The target was a cupin domain-containing protein: MIKAFSKEIAKALVDPLVGIGIAELAKGKALNSFGTRIAAGKKVGCHAHFHGEEWYIILAGRGRMYLGDVENQKLVNFRNHNVKQGDIFCIPPGTAHQLQAESQLDLIFLCPNSHLETDRILFPDMC

The starting binder was a nanobody, numbered here sequentially along its chain: QVQLVETGGGLVQPGGSLKLSCAASGSISSFLSMGWYRQAPGKQRELVATMGRFYGTASEDSVKGRFTISRDNAKNTVYLQMNSLKPEDTAVYYCNARKLGDSWKEYWGQGTQVTVSS

Predicted complex (target, then binder):
């Protein structure tokens, strides 16, 4: 089934405290895709996955991706990168990540089924 | 059709603690988010704490440090641990869940009363 990002994200519910809308896009057996709109200044909770990769495609806006490697349940090797319209990147297993919107940020992320279930571990905020 | 059932409400003195439970009739790992709202008499229902599959947790400023949301996927249950309770926390507490799909759906429990009074 073909999904239009703009139509699907317009239907998304957004909690005022969170400031993030998420819409289901295409789903497959191995990968699932979700549209996300993050209000300016808001951020996703810091988290990591330990199996599989998570891919991000930035459709509009600007943000910053904070990264840390998980060692012995702690974060090390902190770094961050600007992300903007047109960027694509992959978060490997074992890397905690936290995306912050600087302007309203529209993106698609792709993940395996395991990321939708138990393979999501929370960490303290990096930003 | 998903059913949400809250338990754990009651009468407690100021400074006391309660742990609310919300049992879901289906797997909670499939929900976009689950959370707790409250409604005091004469006021609008307000979000207290939420946990999202993809964005982590968030809570209202007035309860930060006192209330903690958590879940047990095996029991399909979401919890709200409420510590250092104050009279202004008196309200009916509602469990909420949101599920993605062709059209998203929102589910509410029937609510559980929390009364903080000396």

All structures and binding outcomes below were computed, and none was measured.

The first mutant tried F54M and G56L in the binder's CDR2, and predicted binding dropped sharply. F54 had rested against the target's I22, F34, F109 and L116, its backbone hydrogen-bonded to R120, while G56 had no stable contact. The mutant could not be placed reliably. Methionine may fill that hydrophobic patch less well than a ring, or the loop may need glycine's flexibility.

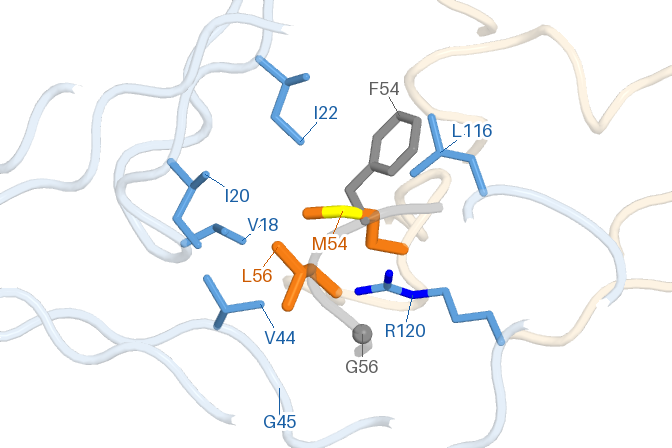
F54M and G56L near target I22, L116 and R120, with old side chains gray, new ones orange and target residues blue. The close-ups each come from a single predicted structure, whose polar contacts are dashed; the description keeps to bonds found in a majority of the models.

Relative to the start, R98F with L100F in CDR3 seemed to strongly disfavor the modelled complex. R98 had leaned on target L13, and L100 on target E24 and F34. With two rigid rings in their place, no convincing arrangement emerged.

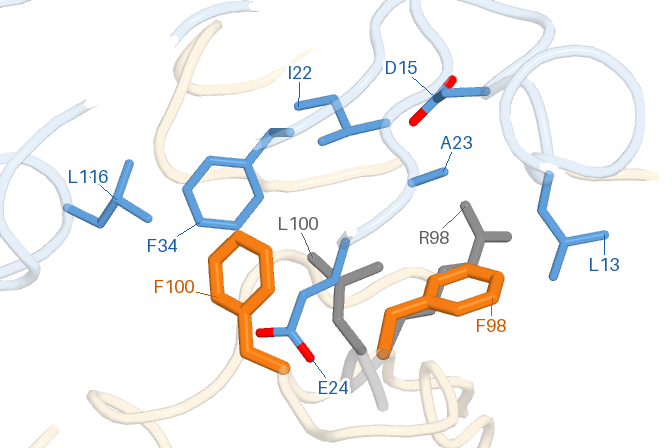
R98F and L100F beside target L13, D15, E24 and F34.

With Y55F and L100F, predicted binding stayed put, so the start was kept. F55 still lay against target V18 and I20, though the backbone hydrogen bond to G45 disappeared. F100 added target I22 and A23 to its contacts, while binder F54 lost target F34. The tyrosine hydroxyl looked dispensable, and tolerance of L100F pointed to R98F as the previous mutant's problem.

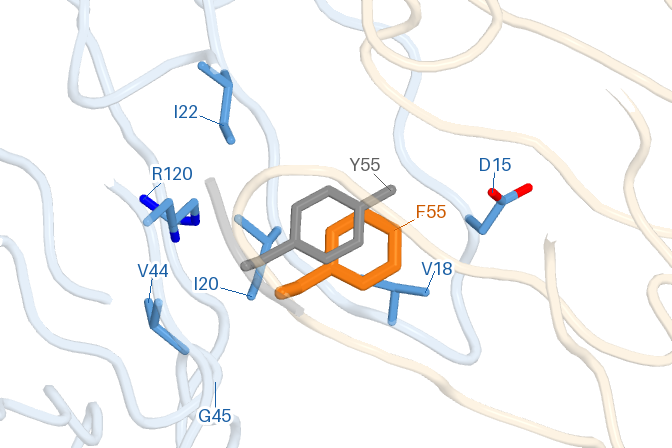
Y55F beside target V18, I20 and G45.

Swapping in F54Y and S59T in CDR2 kept predicted affinity about unchanged. Y54 held on to target I22, L116 and R120 but gave up F34 and F109, so the added hydroxyl brought no evident benefit. Position 59 only grazed target L17 with either side chain.

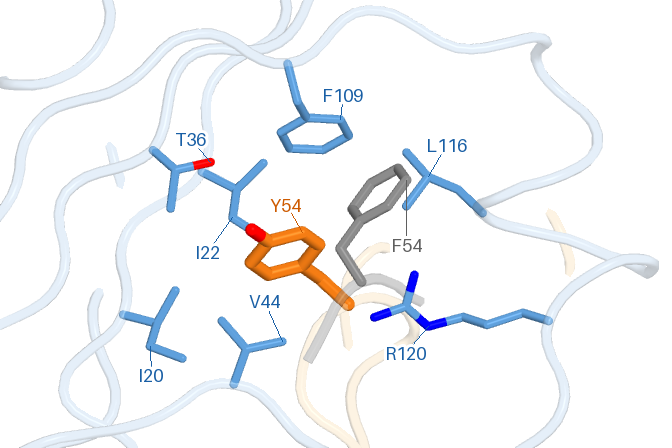
F54Y among target I22, F109, L116 and R120.

The next mutant tried S29G in CDR1 and T50V in CDR2, and modelled binding held steady. Position 29 made no lasting contact either way, and valine, similar in shape to threonine, skimmed target D15 and V18 as before. Binder F54 gained packing against target R120, while L100 lost target E24.

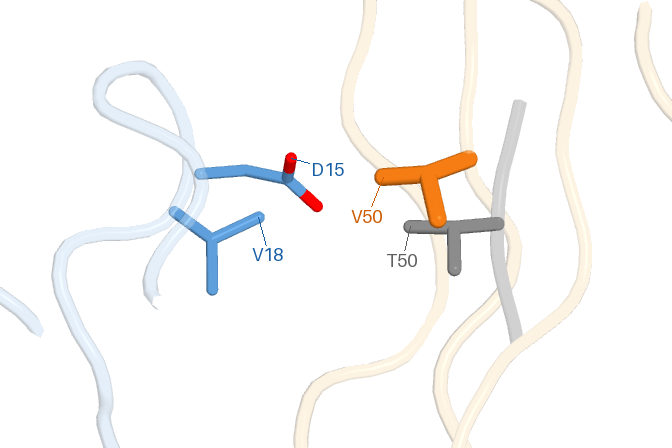
T50V beside target D15 and V18.

Against the start, still the best design so far, Y55F with R98L seemed to heavily disfavor the predicted complex. No dependable binding mode remained. Since Y55F had been tolerated earlier, suspicion fell on R98L: leucine could in principle pack against target L13, but lacks arginine's reach, charge and hydrogen-bond donors.

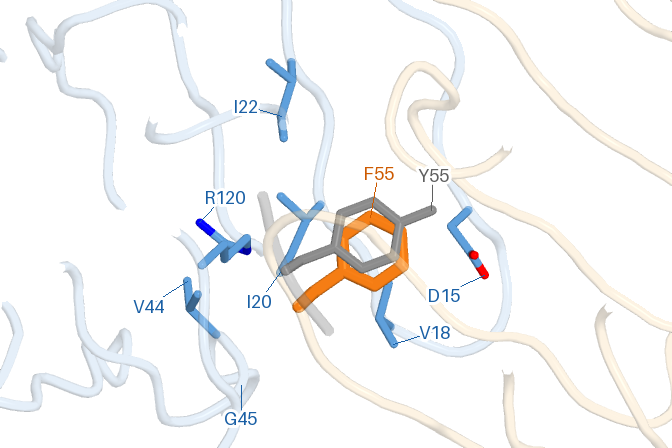
Y55F with target V18, I20 and G45.

For G52V with F54Y, computed binding went down, and the binder's placement became uncertain. G52 had no steady target contact, but F54Y had been tolerated before, so a branched side chain at 52 may have crowded or reshaped CDR2.

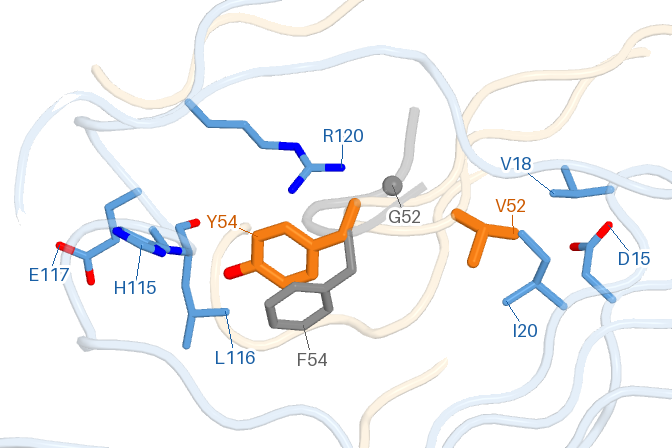
G52V and F54Y near target V18, I20, L116 and R120.

Together, S29D and Y55L lowered predicted affinity greatly. Y55 had covered target V18 and I20, and no trustworthy structure showed what leucine did instead. Losing the broad aromatic face was a plausible cause, though the new charge at 29 could not be excluded.

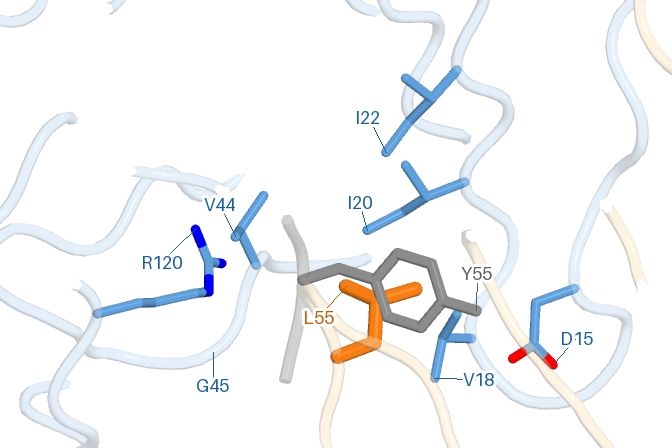
Y55L beside target V18, I20 and G45.

When R53K and R98G were tried, modelled binding fell steeply. R53 in CDR2 had hydrogen-bonded to the backbone of target L116 and, through its own backbone, to R120. The mutant found no settled position. Lysine kept the charge at 53, whereas glycine removed the whole side chain that lay on target L13, making R98G the likelier cause.

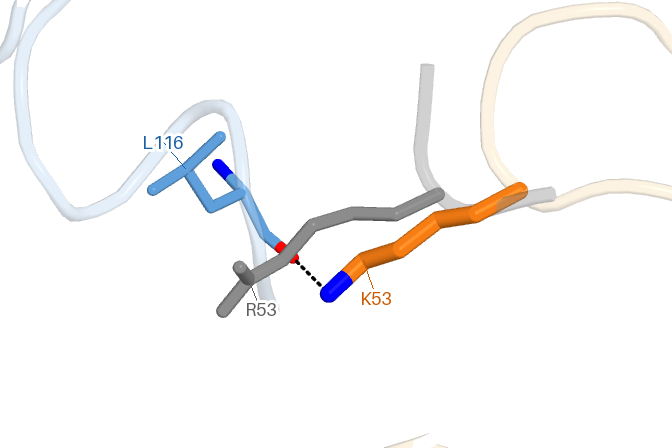
R53K beside target L116.

Compared with the start, F54Y with Y55R seemed to disfavor complex formation in the prediction. The geometry was too uncertain to read, but arginine brought a charge to a position that had faced target V18 and I20, probably a poor match for those nonpolar side chains.

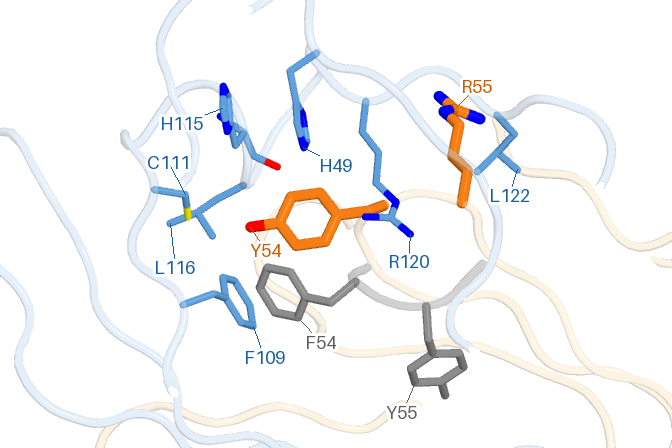
F54Y and Y55R, overlaid on the earlier design's pose, with target H49, F109, L116 and R120.

With R53Y and G101Y, predicted binding went up, and this became the best design so far. Y53 traded arginine's hydrogen bond to target L116 for packing against L116 and R120, keeping its backbone bond to R120. In CDR3, Y101 brushed target E24 and K27, where glycine had brushed only E24. Binder F54 gained a backbone hydrogen bond with target G45 and lost F34. Removing a positive charge beside R120 may have helped, but neither swap was tested alone.

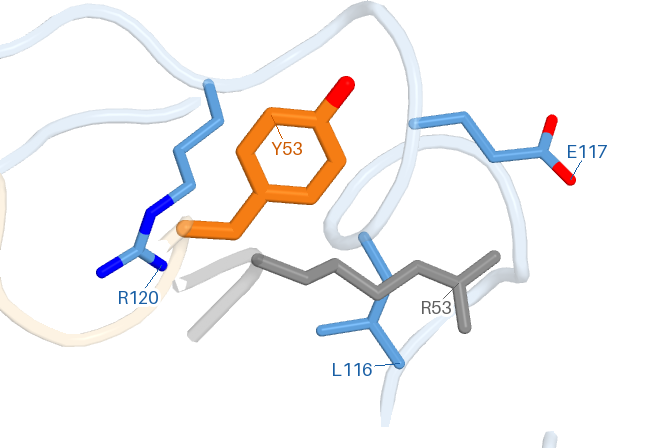
R53Y beside target L116, E117 and R120.

On that background, R98T and D102N lowered expected affinity drastically. R98 had been packing against target L13 and forming a salt bridge with D15, while D102 only grazed target E24. The mutant had no reliable placement, but a short, neutral threonine could not have supplied that salt bridge.

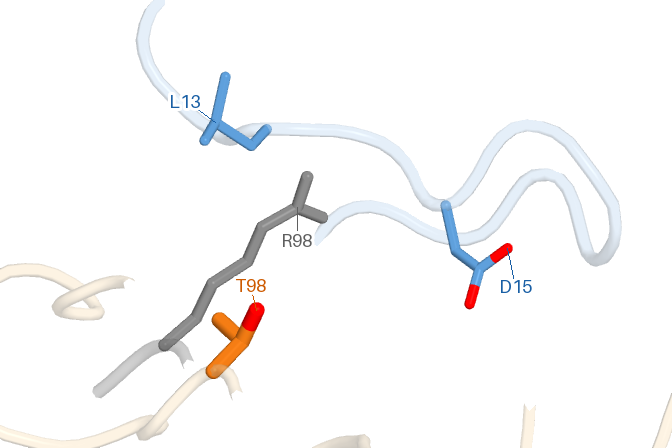
R98T beside target L13 and D15.

Next came Y55W and W104Q; modelled binding rose, and both were carried forward. W55 kept target V18 and I20 and extended to D15. In CDR3, Q104 lay against target K11, replacing tryptophan's packing on A12 and L13 and its hydrogen bond to the I22 backbone. Target D15 changed partners, losing binder Y37, L47 and the R98 salt bridge while gaining a hydrogen bond and packing from T50. The larger ring at 55 may have covered the patch better, though W104Q could equally have contributed.

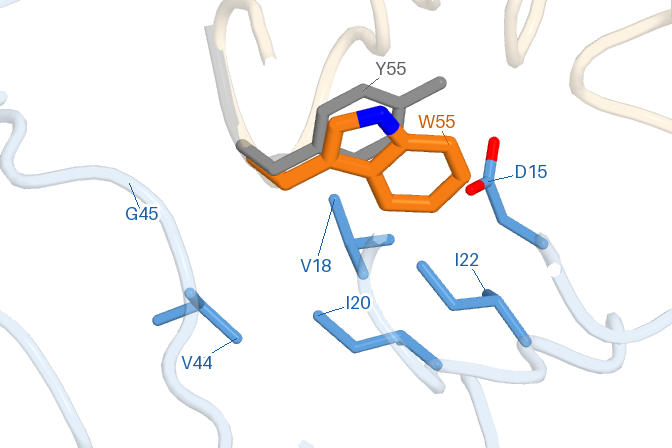
Y55W beside target D15, V18 and I20.

Relative to this new best design so far, R98I with Y101F seemed to disfavor the modelled complex. I98 still touched target L13 but lost arginine's hydrogen bonds to the L13 and V14 backbone. Y101 had by now settled against target E24, K27, F34 and L116; F101 lost L116 but added a backbone hydrogen bond to E24. Binder Q104 also shifted, from target K11 to L13 and I22. Hydrophobic contact alone again looked insufficient at 98.

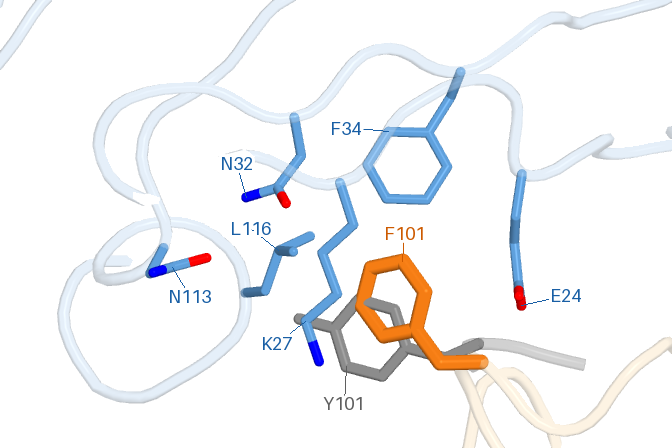
Y101F among target E24, K27, N32, F34 and L116.

For S59T with Y101L, computed binding went down. Position 59 still just skimmed target L17, whereas L101 retained only target E24, losing K27, F34 and L116. As S59T had been tolerated before, the loss probably came from leucine failing to span the surface that the ring had covered.

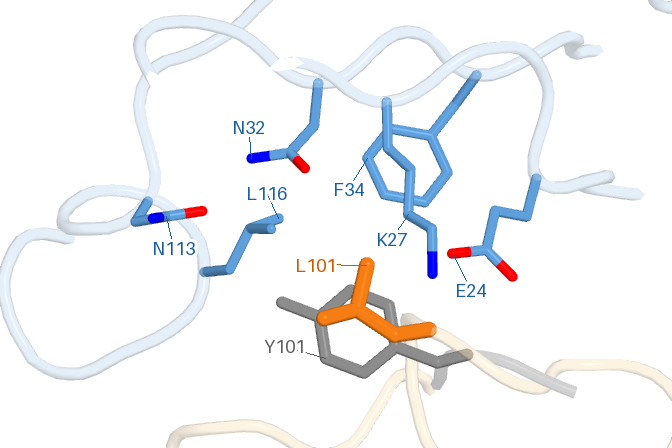
Y101L among target E24, K27, F34 and L116.

The swaps T50S and K105Q lowered predicted affinity. S50 kept the hydrogen bond to target D15 but lost threonine's packing against D15 and L17, suggesting that the methyl group mattered. In CDR3, Q105 gave up a positive charge and a faint contact with target L13, which may also have cost something.

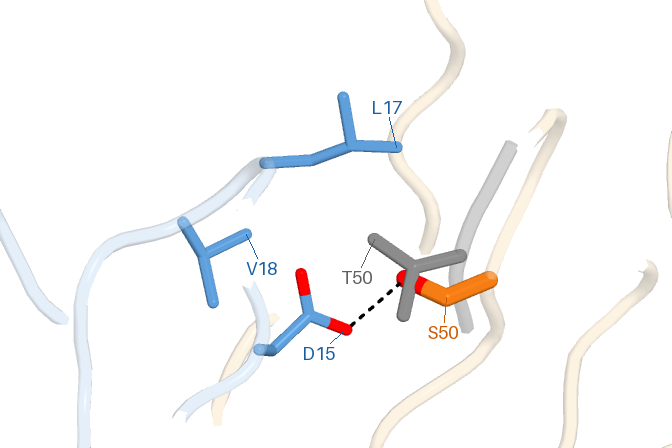
T50S beside target D15, L17 and V18.

With M34V in CDR1 and Y53L in CDR2, modelled binding rose sharply, and both swaps were kept. Binder position 34 had no stable target contact before or after. L53 retained the backbone hydrogen bond to target R120 but lost tyrosine's packing on L116 and R120 and its bonds to the H115 and L116 backbone. The contacts did not explain this gain; better seating of the loops was only a possibility.

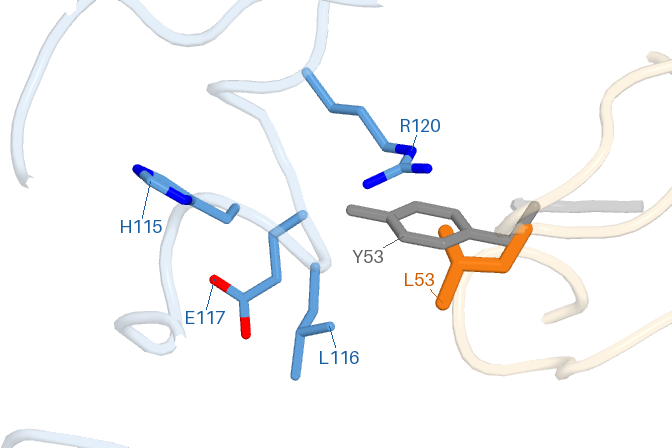
Y53L beside target H115, L116 and R120.

That mutant was the best overall, carrying M34V, R53L, Y55W, G101Y and W104Q, and was predicted to bind far better than the start, with a confidently modelled interface: QVQLVETGGGLVQPGGSLKLSCAASGSISSFLSVGWYRQAPGKQRELVATMGLFWGTASEDSVKGRFTISRDNAKNTVYLQMNSLKPEDTAVYYCNARKLYDSQKEYWGQGTQVTVSS

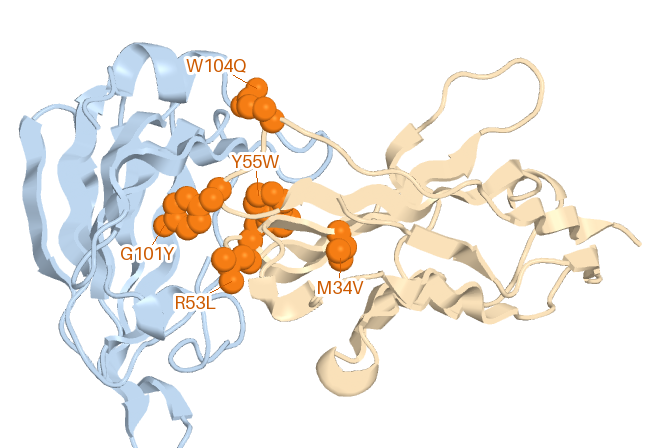
The whole final complex, with the target pale blue, the binder pale orange and side chains that differ from the start as orange spheres.

Taken together, the predictions favored aromatic side chains at three binder positions. F54 sat among target I22, F34, F109, L116 and R120; W55 covered target D15, V18 and I20; and Y101 spanned target E24, K27 and F34 while hydrogen-bonding to N32. They also favored two residues that combined packing with hydrogen bonding: arginine at 98 against target L13, and threonine at 50 against target D15 and L17. Position 53 engaged target R120 through its backbone and did best as leucine, alongside valine at 34, while glutamine at 104 did well alongside W55.

The predictions argued most consistently against replacing binder R98, since every mutant lacking it fared worse. With the caution that all swaps came in pairs, they also disfavored giving up the ring at 54, 55 or 101, trimming T50 to serine, and putting bulky side chains in place of the CDR2 glycines at 52 and 56.